Mutating an antibody Fv against a Bradyrhizobium phasin family protein

The target is a phasin family protein from Bradyrhizobium: MKNQMVEVPRDVRELVAKTIDQTEKAFSFFFQQASLALPPSGDLALSFAEQNVATALEYARKLTAAHDMQEVVALQGDFLRKQIEHASKFMREFTPKP

The starting Fv, numbered sequentially along each chain: VH: QVQLQQSGPRLVRPSQTLSLTCAISGDSVSNNFARWSWIRQSPSRGLEWLGRTGKKRFRPNEYAVSVKSRITVNPDTSRNQFTLQLNSVTPEDTALYYCARFKLKPRESYFDYWGQGTLVTVSS VL: QSALTQPASVSGSPGQSITISCTGTSSDVGYFNGVTWYQQHPDKAPKVLLYYVNIRISGVSSRFSGSKSGNTASLTISGLQAEDQADYHCSSITRSRTVVFGGGTKLTVL

Structure prediction before any mutation:
């Protein structure tokens, strides 16, 4: 017997989307406040944190709209690749010149 | 390495909108460790920072108080460029306009790459 | 009016030292150490000389030095040479993370 992905009810998908939107608003407020409180030397680290959160939220949104397991696997791979790229770029940019 | 290439009209009539484009090569407009800015220069005011790209979802664009009611800066990821729109121009907006990259590296936050400049004249 | 005050012009003879001032407020020059000096030759875009008050860009002569006291930053050029003739601009990162520039100083080498 083939197993199919259980279809998520529409109202559950809408609730998850609303939760993602509220999470994004909370982080937006946090990052704006943090940028006012930190010196300019903290801007790189803030930008890295913002990028990671944005990527995670984008991934979450795409997962709620995925229709099959092939799409889910592709989204997961894309997310991991982006996280590795972001971390590599951050490490290259973090080191100040002497 | 990184190059910024500007384009746009040289002559704009008063009350119209000044529109300029800055195409980026060697970097991405979505680079989160840089901010993309417009700066203008005139004999009477010297260099004047106009505004910069923000982080679309988390930080708004930021603009100089002197122009914030009239200015929009838009990144375009698909074309790897960003634009300046300055509404309701007057002859006082006549200047040499530059686009520039502002790097965010600790202690090394300055404008490291500049476009070639576009002299815009506002005249009837 | 520019947000930071610089002298409009300064002159000196070859071999002399000159200093260009950049005066702001406690909300910009006096707040962070994000002071940058740019050199601009005719028909060219500005080019960074110093950042973080006194750190030279790689390849910039040690004749160029910077300092800051209170709300005033200074660029000093020692051993003045003909090629130093240019416009010099200061900038500061403000408390709100915007950037402000001085009005610029034209340096003439006599």
């Amino acid at each position: 017997m083939k197993n199919q992905m259980v279809e998520v009810p529409r109202d559950v998908r809408e609730l998850v989307a609303k939760t993602i939107d509220q999470t994004e608003k909370a982080f937006s407020f946090f990052f704006q406040q943090a940028s006012l409180a930190l010196p300019p030397s903290g801007d790189l680290a803030l930008s890295f944190a913002e990028q990671n959160v944005a990527t995670a939220l984008e991934y979450a949104r795409k997962l709620t709209a995925a229709h099959d397991m092939q799409e889910v696997v592709a989204l997961q791979g894309d997310f991991l690749r982006k996280q590795i790229e972001h971390a590599s770029k951050f490490m290259r940019e973090f080191t100040p010149k002497p | 390495q990184v190059q910024l290439q500007q384009s746009g009209p040289r002559l704009v009539r008063p009350s119209q909108t000044l529109s300029l484009t800055c195409a980026i090569s060697g970097d991405s407009v979505s680079n989160n460790f840089a901010r993309w800015s417009w700066i203008r220069q005139s004999p009477s005011r010297g260099l004047e920072w106009l505004g910069r790209t923000g982080k679309k979802r988390f930080r708004p664009n930021e603009y100089a108080v002197s122009v914030k009611s009239r200015i929009t800066v838009n990144p375009d990821t698909s074309r790897n460029q960003f634009t300046l729109q300055l509404n309701s121009v007057t002859p006082e907006d006549t200047a040499l306009y530059y686009c520039a990259r502002f790097k965010l590296k600790p202690r090394e936050s300055y404008f490291d790459y500049w476009g070639q400049g576009t002299l815009v004249t506002v005249s009837s | 009016q520019s947000a930071l005050t610089q002298p409009a012009s300064v002159s000196g003879s070859p071999g002399q030292s000159i200093t260009i001032s950049c005066t702001g407020t406690s909300s910009d020059v006096g707040y962070f150490n994000g002071v940058t000096w740019y050199q601009q030759h005719p028909d060219k875009a500005p080019k960074v000389l110093l950042y973080y008050v006194n750190i030279r860009i790689s390849g910039v002569s040690s004749r160029f030095s910077g300092s800051k006291s209170g709300n005033t930053a200074s660029l000093t050029i020692s051993g003045l040479q003909a090629e130093d003739q240019a416009d010099y601009h200061c900038s500061s990162i403000t408390r709100s993370r915007t950037v402000v520039f001085g009005g610029g100083t034209k340096l003439t080498v006599l």

All structures and effects on binding here are a model's predictions, presumably sensible but never measured.

The first step is VH Pro60 to Ser in CDR-H2, which is predicted to be deleterious. The proline only grazes target Gln32, yet with serine the model cannot place the Fv reliably. So small a contact hardly explains that, and proline may instead matter by restricting the loop's backbone.

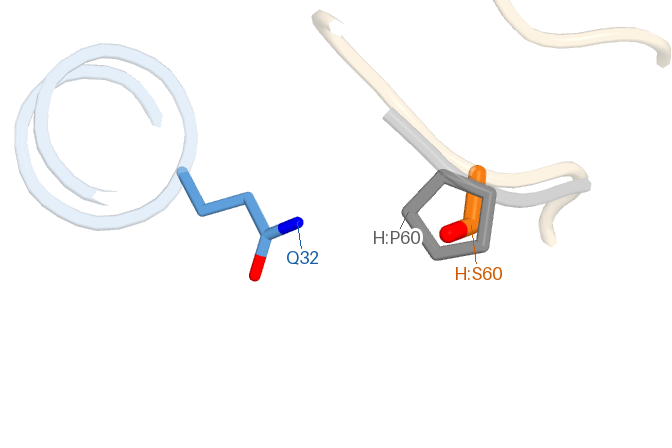
VH Pro60 to Ser near target Gln32, overlaid on the earlier pose, with the old side chain gray, the new one orange and target residues blue. In every panel, a dashed line is a polar contact in that particular model; a bond that most other predictions lack is treated as absent in the text.

With VL Arg97 to Tyr in CDR-L3, predicted affinity decreases. The arginine hydrogen bonds to the backbone of target Ser35, Leu38 and Pro39, lies against Pro40 and forms a salt bridge with Asp43. Tyrosine has no positive charge and just one side-chain donor, which may be why its pose is uncertain.

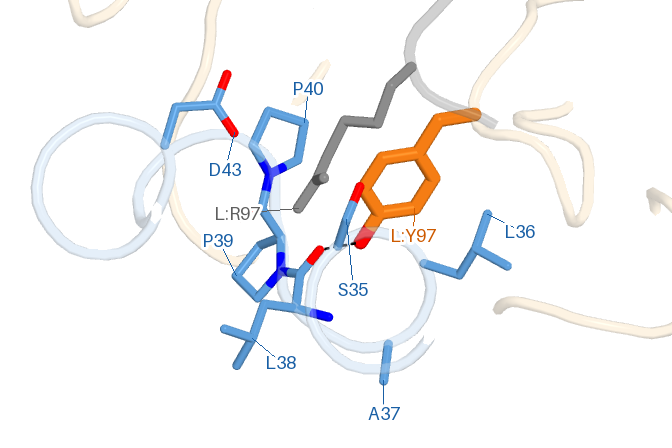
VL Arg97 to Tyr beside target Ser35, Leu38, Pro39, Pro40 and Asp43.

VH Pro106 to Gln in CDR-H3 is expected to enhance affinity, and this variant becomes the current lead. Proline rests on target Leu44, whereas glutamine reaches target Phe94. Nearby, VH Lys103 gains a salt bridge to target Glu93 as VH Lys105 loses contact with it. VH Leu104 also picks up target Asp43, and VH Arg59 meets target Ser35. Removing the ring plausibly lets the loop settle differently, so the benefit may extend beyond glutamine's own contact.

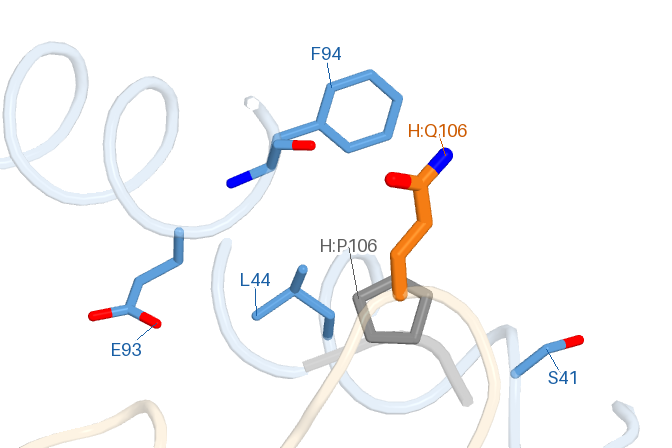
VH Pro106 to Gln with target Leu44, Glu93 and Phe94.

VH Phe58 to Val in CDR-H2 makes the Fv much less likely to bind, by the model. The ring sits against a largely hydrophobic helical patch formed by target Phe27, Ser28, Phe31, Glu50, Val53 and Ala54. Valine gives no dependable pose. It is hydrophobic too, but probably too short to fill that space.

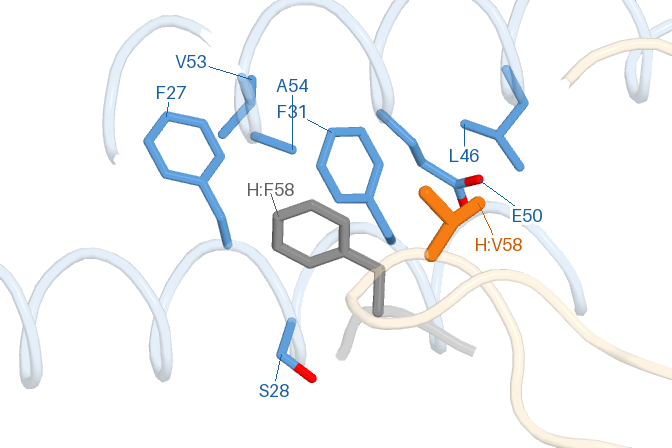
VH Phe58 to Val, overlaid on the earlier pose, among target Phe27, Phe31, Glu50, Val53 and Ala54.

For VH Leu104 to Gly in CDR-H3, the predicted effect is strongly negative. Leucine lies against target Asp43 in the current lead, and with glycine the model no longer settles on a complex. Glycine both removes the side chain and loosens the backbone, and either could contribute.

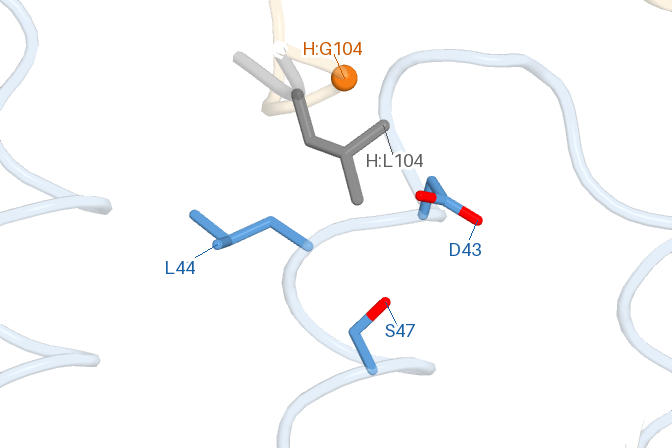
VH Leu104 to Gly near target Asp43, Leu44 and Ser47.

VL Arg97 to Tyr, now tried alongside VH Gln106, is expected to reduce affinity sharply. Here the arginine donates hydrogen bonds to the backbone of target Ser35 and Leu38 and touches Pro39 and Pro40. Tyrosine again leaves the placement uncertain. The current lead lacks this arginine's salt bridge, which suggests that the backbone bonds and fit matter in themselves.

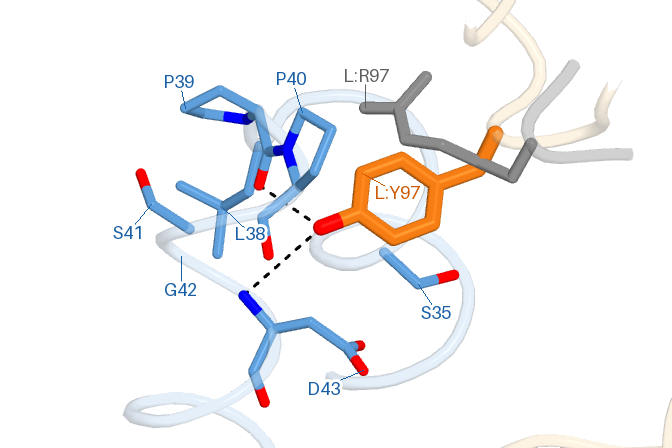
VL Arg97 to Tyr with target Ser35, Leu38, Pro39 and Pro40.

Predicted affinity falls with VH Leu104 to Asn. Where leucine presses on target Asp43, asparagine only brushes it and Pro40. New contacts appear elsewhere, but CDR-H3 loses its links from VH Lys103 to target Glu93, VH Gln106 to target Phe94 and VH Arg107 to target Ser41. Together with the glycine result, this suggests that leucine's nonpolar bulk helps position the loop.

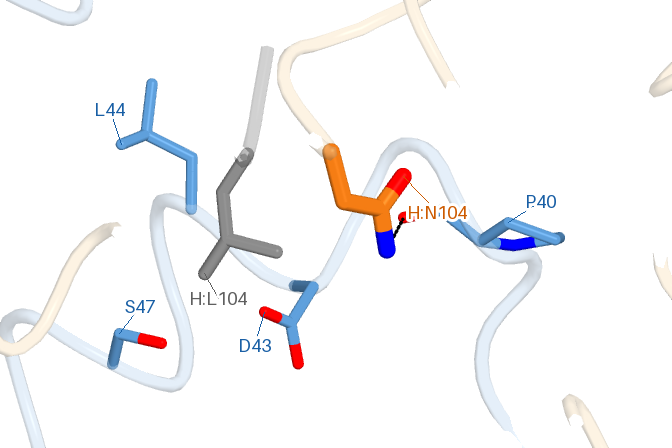
VH Leu104 to Asn beside target Pro40, Asp43 and Leu44.

VH Arg57 to Val in CDR-H2 is predicted to be neutral, so the current lead stays. Arginine forms a salt bridge with target Glu24 and a backbone hydrogen bond to target Ser28, but also sits near the positive target Arg61. Valine keeps only a packing contact with that glutamate. Losing an attraction and a repulsion together may roughly cancel out.

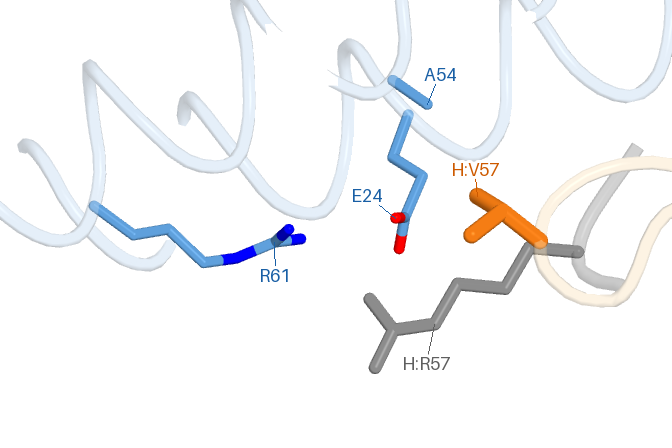
VH Arg57 to Val with target Glu24, Ala54 and Arg61.

In CDR-H1, VH Phe33 to Gly is predicted to be highly deleterious. The ring spans two helical stretches of the target, touching Leu44, Ser47 and Phe48 on one and Lys89, Phe90 and Glu93 on the other. Glycine has nothing to cover that surface with, the likely reason no convincing complex emerges.

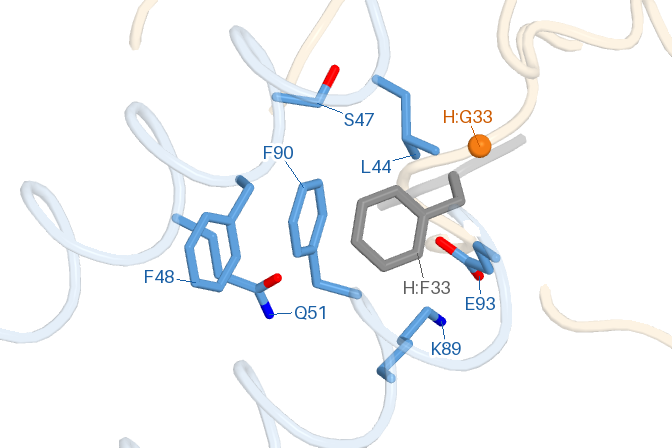
VH Phe33 to Gly among target Leu44, Phe48, Lys89, Phe90 and Glu93.

VL Phe32 to Tyr in CDR-L1 leaves predicted affinity about the same. The ring shifts from target Pro39 and Pro40 to Pro40 and Ser41, and hydrogen bonds to that serine's backbone. Losses elsewhere may offset the new bond, including the contact of VH Leu104 with target Asp43 and the backbone bond from VH Arg107 to target Ser41.

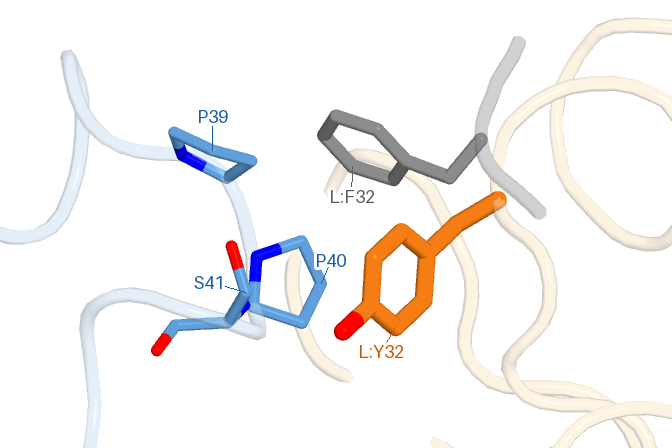
VL Phe32 to Tyr beside target Pro39, Pro40 and Ser41.

VH Arg59 to Asn in CDR-H2 has a negative predicted effect. Arginine touches target Ser35 and forms salt bridges with target Asp43 and Glu50, while the asparagine variant has no trustworthy pose. A short, neutral amide presumably lacks the reach and charge this acidic patch suits.

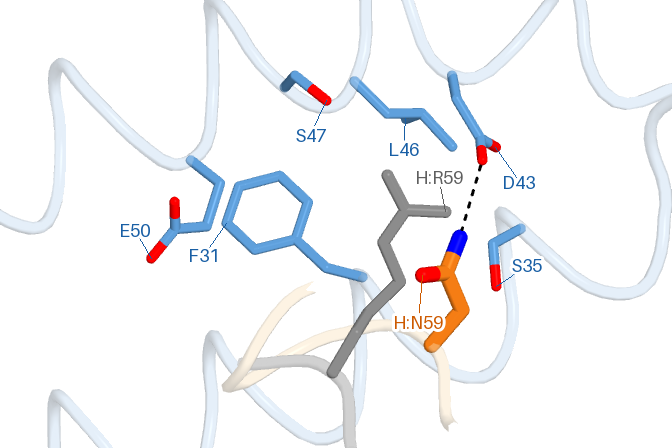
VH Arg59 to Asn with target Ser35, Asp43 and Glu50.

After VH Arg107 to His in CDR-H3, the Fv is about as likely to bind, by the model. Arginine holds target Ser41 through a backbone-to-backbone hydrogen bond, and histidine merely skims target Pro40 and Ser41. Neither that bond nor the arginine side chain seems to contribute much.

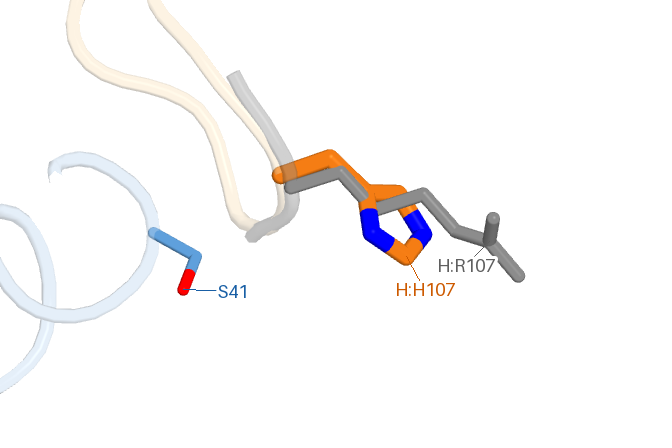
VH Arg107 to His next to target Ser41.

The predicted effect of VL Phe32 to Ser is neutral. Serine gives up the ring's contacts with target Pro39 and Pro40 and makes no lasting ones of its own, and VL Arg97 stops packing on those prolines too. Apparently an aromatic residue can sit at the interface without carrying it.

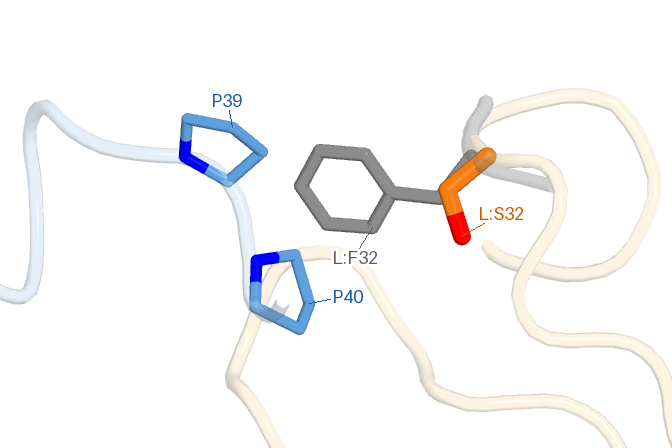
VL Phe32 to Ser near target Pro39 and Pro40.

With VH Arg57 to Pro, predicted affinity increases greatly, and the mutation joins VH Gln106 in the current lead. The salt bridge to target Glu24, the bond to Ser28 and the like charge near Arg61 all go, and proline nestles against target Glu24 and Ala54. VH Phe58 gains contact with target Glu24 while losing its backbone bond to Gln32. VL Arg97 now touches target Asp43, and VH Arg59 leaves target Ser35. Valine also removes the charge but brings no gain, so relief of repulsion is not enough to explain this. More likely, proline's shape and constrained backbone help seat the loop and the neighboring phenylalanine.

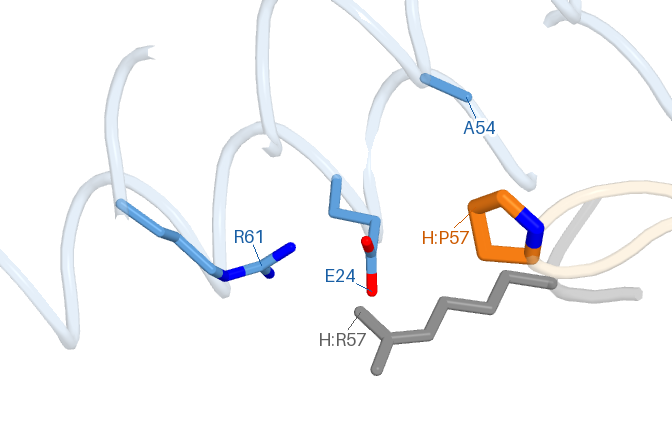
VH Arg57 to Pro with target Glu24, Ala54 and Arg61.

VH Arg107 to Tyr is expected to make little difference to affinity and is not kept. Arginine now has only a glancing contact with target Ser41, whereas tyrosine lies against target Pro96 and Lys97. These sit at the end of the target chain, which may be too mobile to reward added packing.

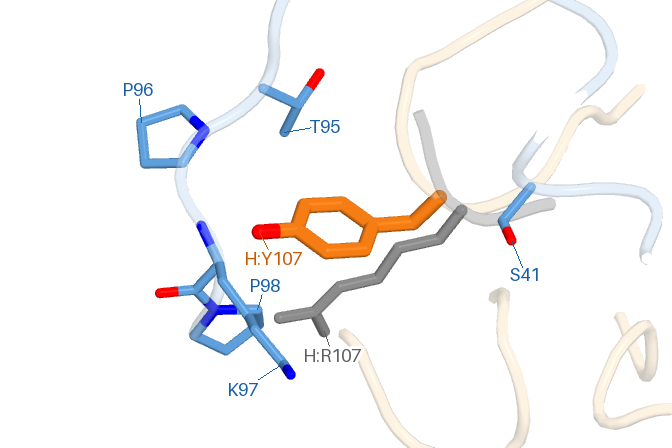
VH Arg107 to Tyr with target Ser41, Pro96 and Lys97.

Repeated on the current lead, VL Phe32 to Tyr is again predicted to be neutral. Both rings rest on target Pro39 and Pro40, and VL Arg97 loses its packing against target Asp43. The added hydroxyl finds no partner on the target this time.

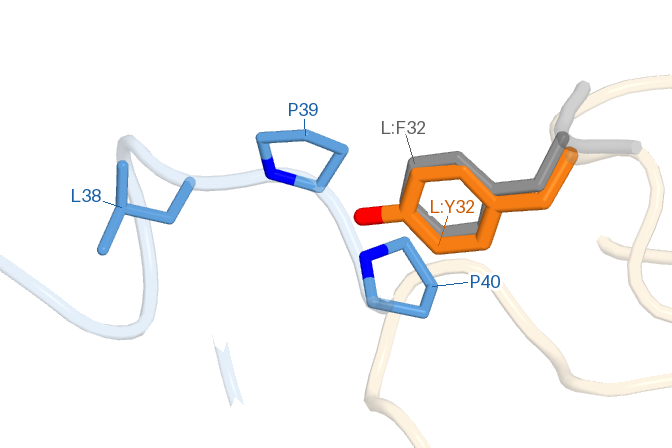
VL Phe32 to Tyr beside target Leu38, Pro39 and Pro40.

VH Phe33 to Tyr is predicted to be beneficial and is carried forward. Like phenylalanine, tyrosine contacts target Leu44, Ser47, Phe48, Lys89, Phe90 and Glu93. It preserves the ring that glycine lacks, and its hydroxyl might suit the patch's charged rim. No new hydrogen bond appears, however, so the contacts do not explain the gain.

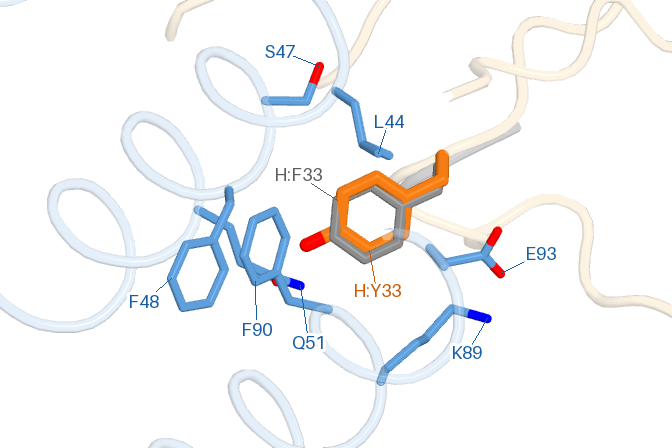
VH Phe33 to Tyr among target Leu44, Phe48, Lys89, Phe90 and Glu93.

The best design overall combines VH Phe33 to Tyr, VH Arg57 to Pro and VH Pro106 to Gln. Its interface is confidently modelled, and it is predicted to be far more likely to bind than the starting Fv.

Its sequence is: VH: QVQLQQSGPRLVRPSQTLSLTCAISGDSVSNNYARWSWIRQSPSRGLEWLGRTGKKPFRPNEYAVSVKSRITVNPDTSRNQFTLQLNSVTPEDTALYYCARFKLKQRESYFDYWGQGTLVTVSS VL: QSALTQPASVSGSPGQSITISCTGTSSDVGYFNGVTWYQQHPDKAPKVLLYYVNIRISGVSSRFSGSKSGNTASLTISGLQAEDQADYHCSSITRSRTVVFGGGTKLTVL

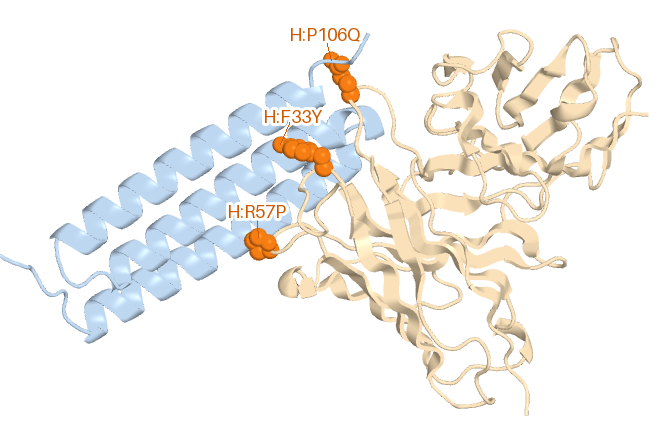
The final complex, with the target pale blue, the Fv pale orange and the side chains that differ from the start as orange spheres.

Against this target, the predictions favor large aromatic side chains on two helical patches: phenylalanine at VH 58 against target Phe27, Phe31 and Val53, and preferably tyrosine at VH 33 against target Leu44, Phe48 and Phe90. They also favor long, positive hydrogen bond donors, with VH Arg59 facing target Glu50 and VL Arg97 engaging target Asp43 and the backbone around Leu38. VH 104 does best with leucine's nonpolar bulk.

Loop shape appears to matter site by site, since proline is preferred at VH 57 and VH 60, while glutamine beats it at VH 106. VL 32 and VH 107 tolerate every substitution tried, and their new contacts bring no predicted gain. By the model, the things to avoid are shrinking either aromatic anchor, making VH 104 small or polar, and swapping either key arginine for a neutral residue.